# Notebook: a three-helix face and loop against ribosomal protein L7/L12

## The starting design and how it sits

The target is ribosomal protein L7/L12 from Cyanophyceae, a component of the ribosomal stalk; the chain used here may be one domain of it. The binder is a 70-residue minibinder.

Target sequence: MSKFQIRVISIGSKEAPCVKAIRLVTNLGAFDSALVSVYLRDHAPCVLVAGVSGEVAEHAANLLREAGAEVVVEASSIEAPIVLRPQADQRYRWHWFSGPTSI

Starting binder sequence: SKEKEEKLEDLLYEINYKFARKALDSDEYKNQPFVFNPDFYEKRKELYKALPDIFKERKKELEEAIKKFQ

Every verdict and contact below is a structure prediction model's reading of the interface, not a lab result.

The binder lays helix 1 along two helical stretches of the target. Y13 covers the target's A16, V19, K20 and R23, while Y17 covers E15, V19, S37 and V38. Between them and beyond, N16 touches the target's A30 and F31, and A20 nestles against F31, A34 and L35. Charge pairs flank this strip: binder E9 with target K20, and binder R21 with target D42. The loop after helix 2 runs past the target's R85 to Q87, and F36 reaches V47 and L48. Binder residues Y29, Y48, P52 and F55 gather around the target's W94.

## Helix 2 beside the target's W94

The Y29E variant binds the target far worse, probably. In the starting design, Y29 stacks against the target's W94 from helix 2. With glutamate there, the model no longer finds a placement it trusts, so no new contact can be read. A likely reason is that a charged, non-aromatic side chain is a poor replacement for a ring beside tryptophan. The start remains the working design.

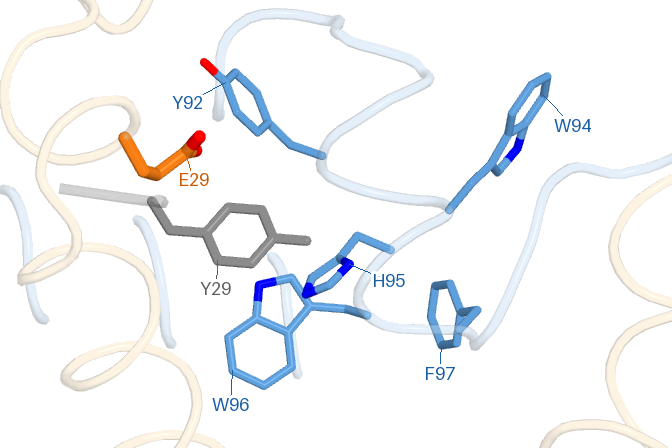
Close-up of Y29E, with the old side chain gray, the new one orange and the target's Y92, W94, H95, W96 and F97 blue. Only one of the repeated predictions is pictured each time, with dashes for its possible hydrogen bonds; the description keeps to bonds found in a majority of the models.

By the model's reckoning, the Y29N variant is a weaker binder than the working design. The same binder tyrosine is replaced, this time by a neutral amide, and again the prediction settles on no reliable placement. Asparagine carries no charge but is small, polar and ringless, so the loss of aromatic contact with the target's W94 is a reasonable inference for both substitutions. Y29 stays.

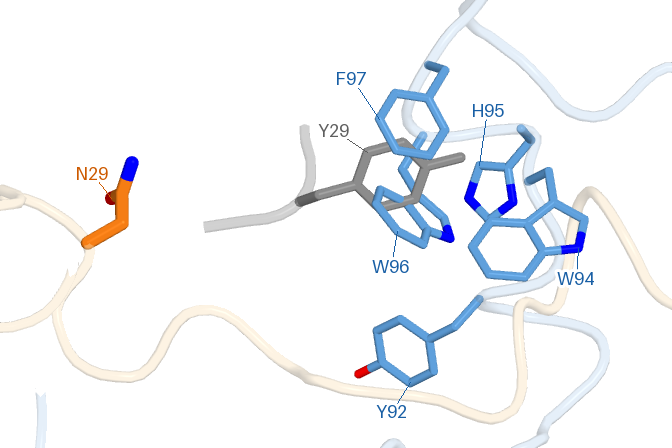
Close-up of Y29N, the variant laid onto the earlier design's pose, with the target's Y92, W94, H95, W96 and F97 drawn.

## Along helix 1

F19Y was evaluated for its effect on binding to the target, and the predicted call is favorable. Binder residue 19 only grazes the target's F31, before and after. The changes are elsewhere: the binder shifts, Y13 gains the target's A30, and F40 gains D32, while Q32 and P33 let go of the loop around P86 and Q87. The contacts at position 19 don't explain the gain. F19Y is carried forward into the working design.

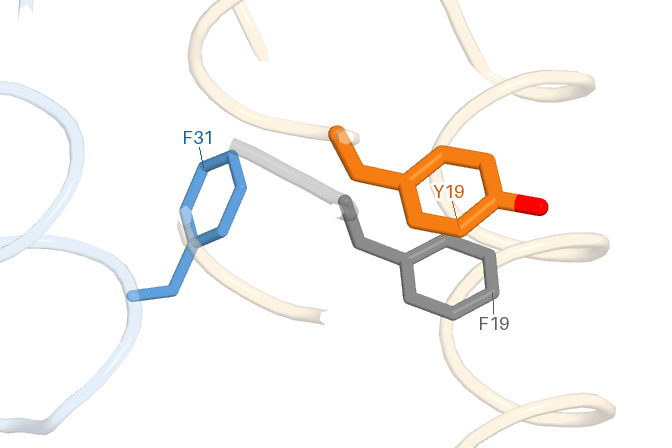
Close-up of F19Y, with the target's F31 drawn.

Entry — D10Y, binder against the target: a predicted regression from the working design. D10 sits near the start of helix 1 against the target's A16. Tyrosine keeps that contact and adds P17 and K20, and binder P33 returns to the target's Q87, though F40 loses D32. More contact does not mean a better prediction here. One possible cost is the loss of a negative charge in a neighborhood that includes the basic K20. D10 stays.

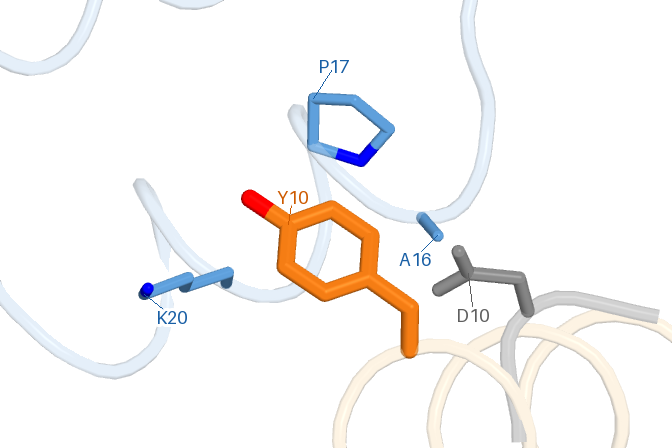
Close-up of D10Y, with the target's A16, P17 and K20 drawn.

If D25G is tested, it should come out well behind the working design. D25, late in helix 1, lies close to the target's D42, a pairing of like charges. Glycine removes that repulsion and touches nothing steadily, while binder F34 and F36 pick up the target's P86 and L84. The contacts would not foretell so large a drop. Glycine is a poor helix former, so a loosened helix 1 is one possible cause. D25 stays.

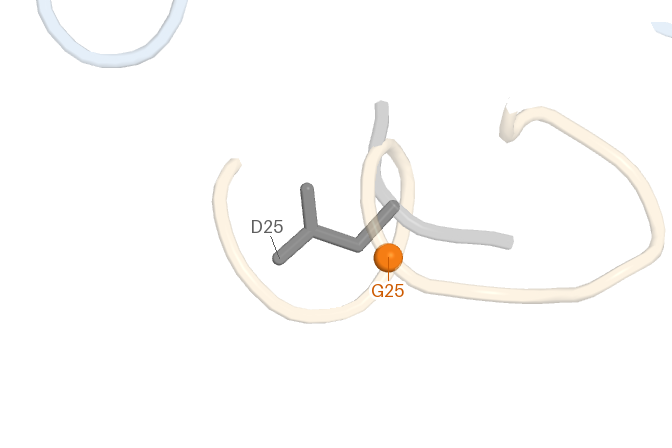
Close-up of D25G, the old binder laid onto the new pose, with no target residue close enough to be drawn.

Predicted affinity for the target after N16I: strongly reduced. N16 rests on the target's A30 and F31 in the middle of helix 1. Isoleucine holds both and adds F97, but the binder shifts: Y13 loses the target's R23 and A30, and Y17 loses V19. Swapping a polar amide for a bulky greasy side chain may be what disturbs the neighboring tyrosines. The working design keeps N16.

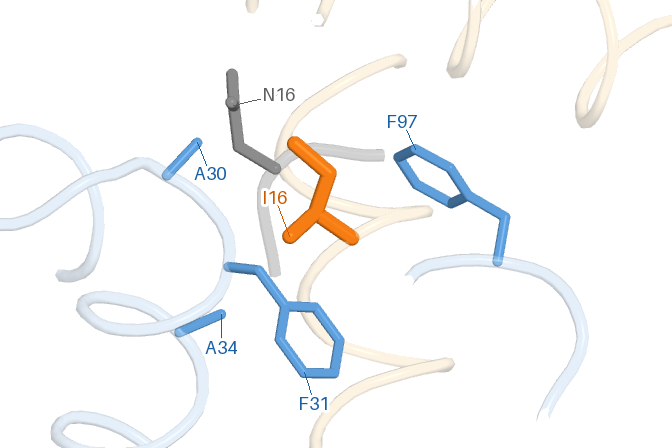
Close-up of N16I, the old binder laid onto the new pose, with the target's A30, F31, A34 and F97 drawn.

## Helix 4, the center of helix 1, and the loop

The F55Y variant binds the target worse, probably. F55, on helix 4, meets the target's F31 ring to ring in the working design. Tyrosine leaves F31 and merely brushes F97. Binder Q32 and P33 regain bonds to the target's Q87, but Y13 loses A30 and F40 loses D32. The added hydroxyl makes the ring more polar, which may suit a greasy partner such as F31 less well. F55 stays.

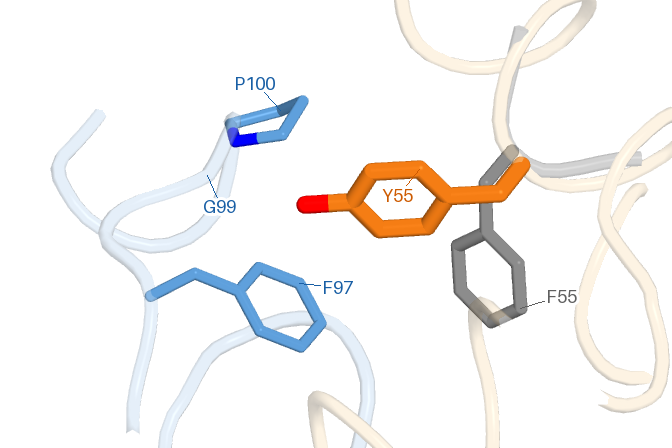
Close-up of F55Y, the old binder laid onto the new pose, with the target's F97, G99 and P100 drawn.

By the model's reckoning, the A20F variant is a far weaker binder than the working design. A20 lies at the center of helix 1, close against the target's F31, A34 and L35. With phenylalanine there, the model can't commit to a placement. Size is the plain inference: alanine fits a tight meeting of helices, and a large ring probably does not. A20 stays.

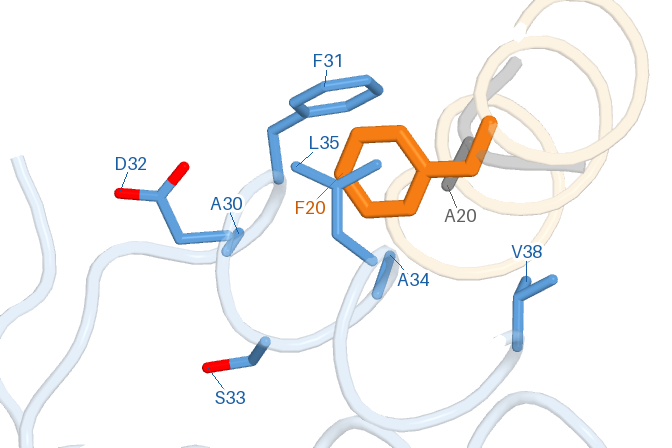
Close-up of A20F, the variant laid onto the earlier design's pose, with the target's A30, F31, D32, S33, A34, L35 and V38 drawn.

N37D was evaluated for its effect on binding to the target, and the predicted call is unfavorable. N37, in the loop, just grazes the target's P81; aspartate just grazes R85 instead. An acid near an arginine sounds helpful, yet no salt bridge forms. The binder shifts, with Y29 and Q32 moving onto the target's W94 while Y13 gives up A30 and F40 gives up D32. The contacts leave the result largely unexplained. N37 stays.

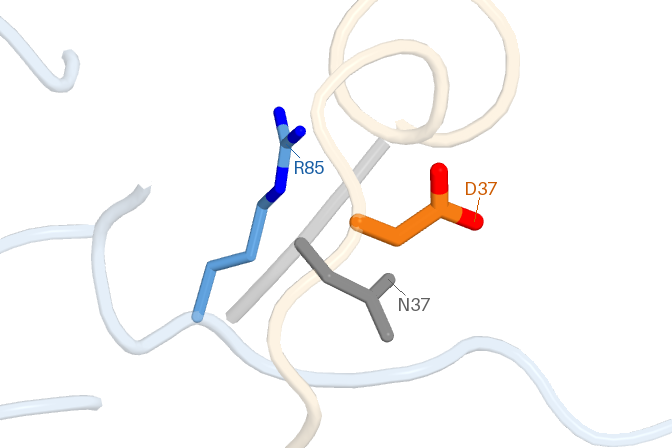
Close-up of N37D, the old binder laid onto the new pose, with the target's R85 drawn.

## Charges and rings on helix 1

Entry — E9G with L47A, binder against the target: a predicted regression from the working design. On helix 1, E9 forms a salt bridge with the target's K20, and glycine leaves nothing in its place. On helix 3, L47 has no steady contact, while alanine settles against the target's R93. Elsewhere D10 loses A16 and Y13 loses A30. Losing the charge pair fits the decline, but the two substitutions came together and their shares can't be separated. Neither is kept.

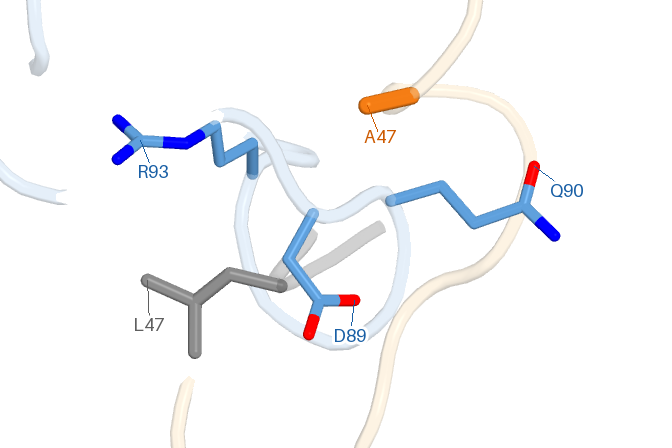
Close-up of L47A, the old binder laid onto the new pose, with the target's D89, Q90 and R93 drawn.

If R21Y is tested, it should come out well behind the working design. R21 lies along the target's V38 and forms a salt bridge with D42. Once tyrosine replaces it, the prediction offers no dependable placement. A neutral ring can't form a salt bridge, which is a likely part of the loss at this charged edge of the target. R21 stays.

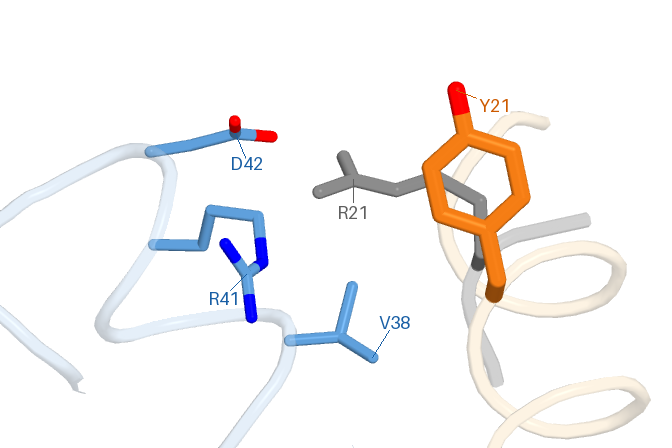
Close-up of R21Y, with the target's V38, R41 and D42 drawn.

Predicted affinity for the target after Y13M with Y19K: strongly reduced. In the working design, Y13 covers the target's A16, V19, K20, R23 and A30 and hydrogen-bonds to R23, whereas Y19 only grazes F31. With both replaced, the model has no trustworthy placement for either. The pair removes two aromatic rings and adds a positive charge, and nothing here shows which change matters. Both tyrosines stay.

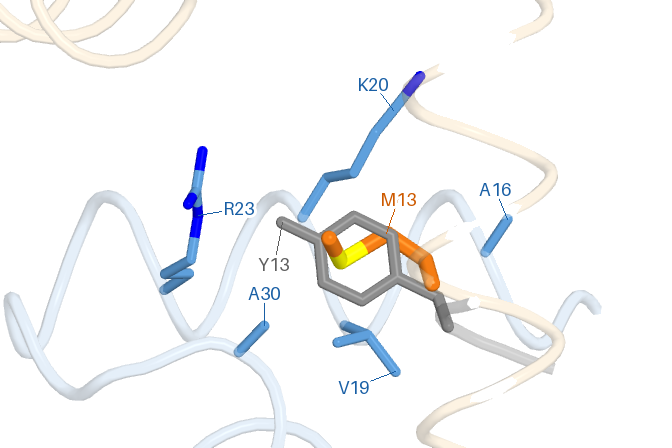
Close-up of Y13M, with the target's A16, V19, K20, R23 and A30 drawn.

## The loop and the first turns of helix 1

The V35G variant binds the target about equally, probably. V35, in the loop, has no steady contact in the working design. As glycine, the same position uses its backbone to hydrogen-bond with the target's R85 and Q87, and binder Q32 and P33 also rejoin Q87. Against that, Y13 loses A30 and F40 loses D32. Since the valine side chain was doing little, its removal plausibly costs little. V35 stays.

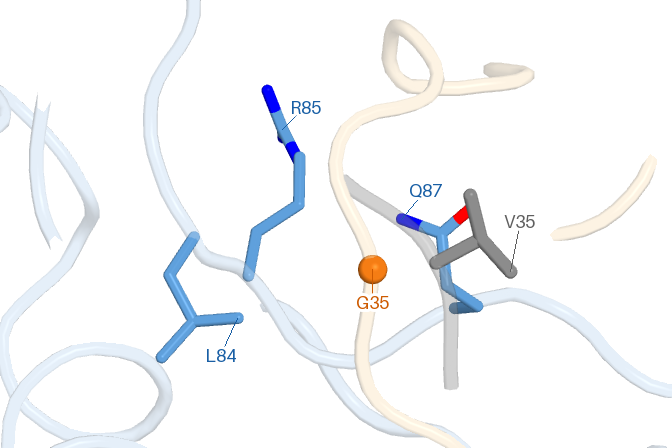
Close-up of V35G, the old binder laid onto the new pose, with the target's L84, R85 and Q87 drawn.

By the model's reckoning, the Y17W variant is a weaker binder than the working design. Y17 spans the target's E15, V19, S37 and V38. Tryptophan keeps three of these, trading S37 for R41. The binder shifts as well, with D10 losing A16 and F40 losing D32 while Q32 and P33 regain the target's loop. Tryptophan is larger and lacks tyrosine's hydroxyl, so it may simply fit this groove less well. Y17 stays.

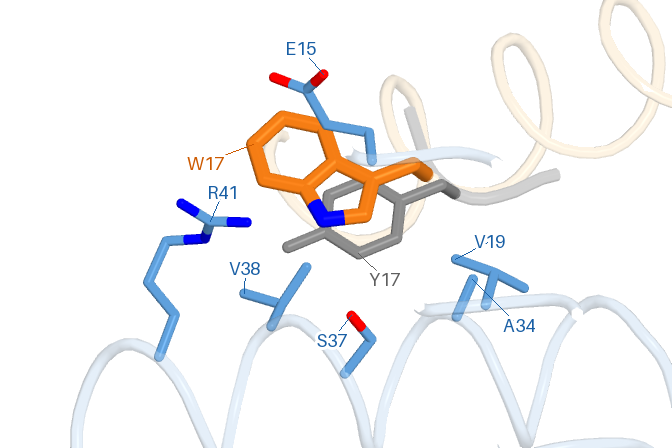
Close-up of Y17W, the old binder laid onto the new pose, with the target's E15, V19, A34, S37, V38 and R41 drawn.

Y13L with N37S was evaluated for its effect on binding to the target, and the predicted call is favorable. Leucine keeps the target's A16, V19 and K20 but gives up R23, its hydrogen bond, and A30. S37 grazes P81 just as N37 did. Meanwhile D10 gains a salt bridge with the target's K20, and V35 gains V36. A compact greasy side chain suits A16 and V19, though the pair can't be credited to either member. Both substitutions are carried forward.

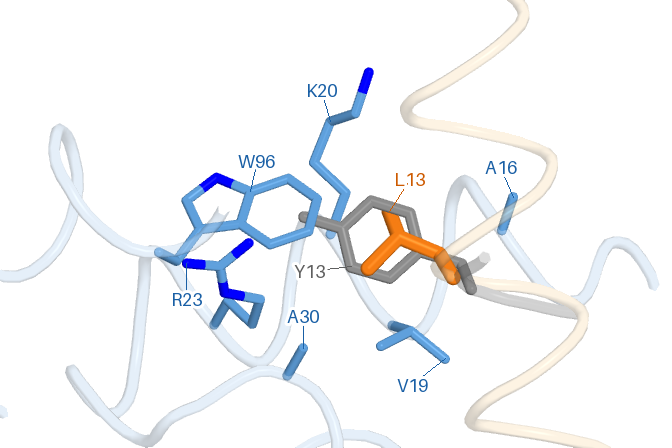
Close-up of Y13L, with the target's A16, V19, K20, R23, A30 and W96 drawn.

## Helix 2 and the core of helix 1

Entry — N31A, binder against the target: a predicted improvement on the working design. Residue 31, on helix 2, has no steady contact with the target as asparagine or as alanine, though the binder's placement shifts. The contacts therefore don't explain the gain. Alanine favors helices more than asparagine does, so a steadier helix 2 is possible, but that remains a guess. N31A is carried forward.

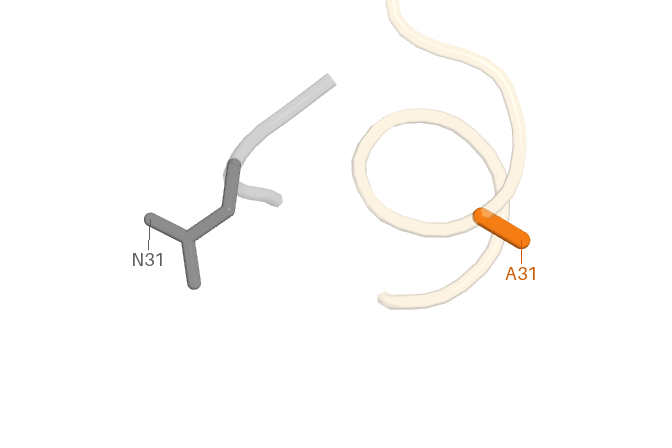
Close-up of N31A, the old binder laid onto the new pose, with no target residue close enough to be drawn.

If A20F is tested in this updated working design, it should come out well behind it. The background now carries L13, Y19, A31 and S37, but A20 still sits against the target's F31, A34 and L35. Phenylalanine again leaves the model without a convincing placement. The earlier inference about size holds in this second background. A20 stays.

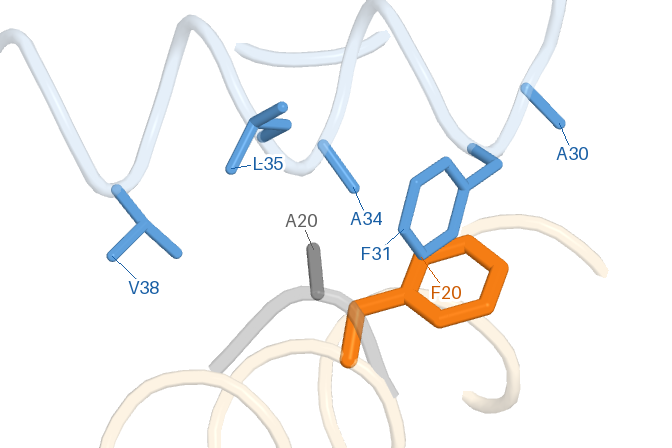
Close-up of A20F, with the target's A30, F31, A34, L35 and V38 drawn.

Predicted affinity for the target after R21E: about unchanged. The arginine's salt bridge with the target's D42 disappears, but glutamate forms one with the neighboring R41 and keeps V38. The target offers both charges side by side here, so a binder residue of either sign can probably find a partner. The substitution brings no clear gain, and R21 stays.

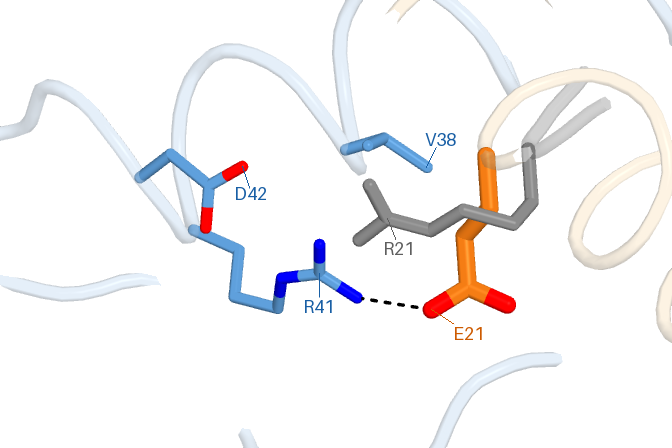
Close-up of R21E, with the target's V38, R41 and D42 drawn.

The N16D with Y29Q variant binds the target far worse, probably. D16 keeps the target's F31 but loses A30. Y29 only grazes the target's Y39 in the working design, and glutamine there touches nothing steadily. Other contacts thin out too: Y17 loses V19, V35 loses V36, and F36 loses Y39. An added negative charge at 16 and a lost ring at 29 could each contribute, and the pair doesn't separate them. Neither is kept.

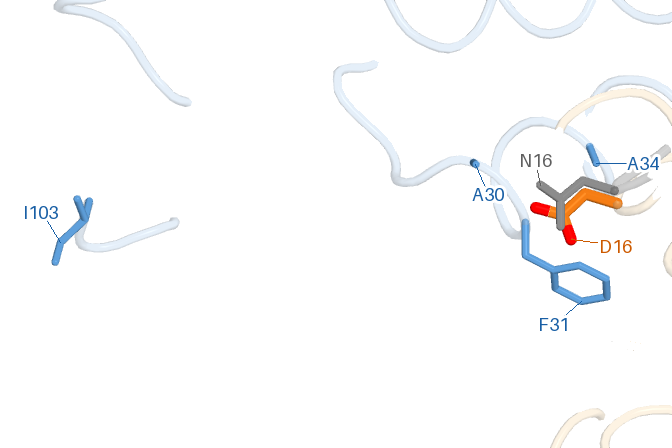
Close-up of N16D, with the target's A30, F31, A34 and I103 drawn.

## The final complex

The working design is now the overall best. It differs from the start by F19Y, Y13L, N37S and N31A, and is predicted to bind far better than the start, with a confidently modelled interface.

Final binder sequence: SKEKEEKLEDLLLEINYKYARKALDSDEYKAQPFVFSPDFYEKRKELYKALPDIFKERKKELEEAIKKFQ

Its E9 and D10 both form salt bridges with the target's K20. Y17 adds a hydrogen bond to R41, and R21 holds D42. From helix 3, F40 and R44 reach the target's D32 and L35, with R44 forming a salt bridge to D32. F36 lies among V36, Y39, L40 and L48.

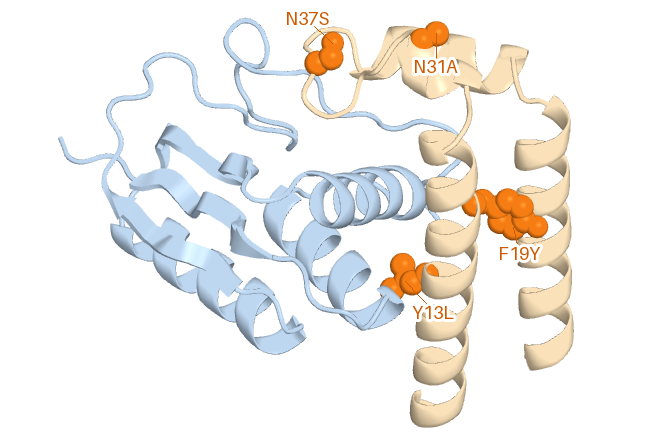
The whole final complex, target pale blue and binder pale orange, with the side chains that differ from the start shown as orange spheres.

## What this target wants from a binder

The predictions favor a helix 1 that lies close to the target's paired helices, with a small residue at its center. Position 20 gives the clearest lesson: alanine fits against F31, A34 and L35, and phenylalanine fails badly in two backgrounds. Position 17 favors tyrosine over tryptophan. Position 16 favors asparagine; isoleucine does much worse alone, and aspartate does much worse alongside Y29Q.

Charge matters at the edges. Acids at binder positions 9 and 10 suit the target's K20, although the evidence at 9 comes from a paired change. Position 21 appears to want a charge of either sign, because D42 and R41 sit side by side; tyrosine does poorly there. Aspartate at 25 is preferred to glycine, despite lying near D42.

Aromatic side chains are favored at two places outside helix 1. F55 prefers to stay a plain phenylalanine facing the target's F31. Position 29 favors tyrosine: glutamate and asparagine both do worse, and glutamine does so in a pair.

Other positions call for caution. Leucine at 13 and serine at 37 improve the prediction only together, while methionine at 13 fails only alongside a lysine at 19. Aspartate at 37 is disfavored, and position 35 tolerates glycine. Tyrosine at 19 and alanine at 31 help without contacts that explain why.

The predictions advise against bulk at the center of helix 1, an uncharged ring at 21, and polar replacements for the ring at 29. They also warn against judging a substitution by contact count alone: D10Y and N16I both add neighbors and still fare worse.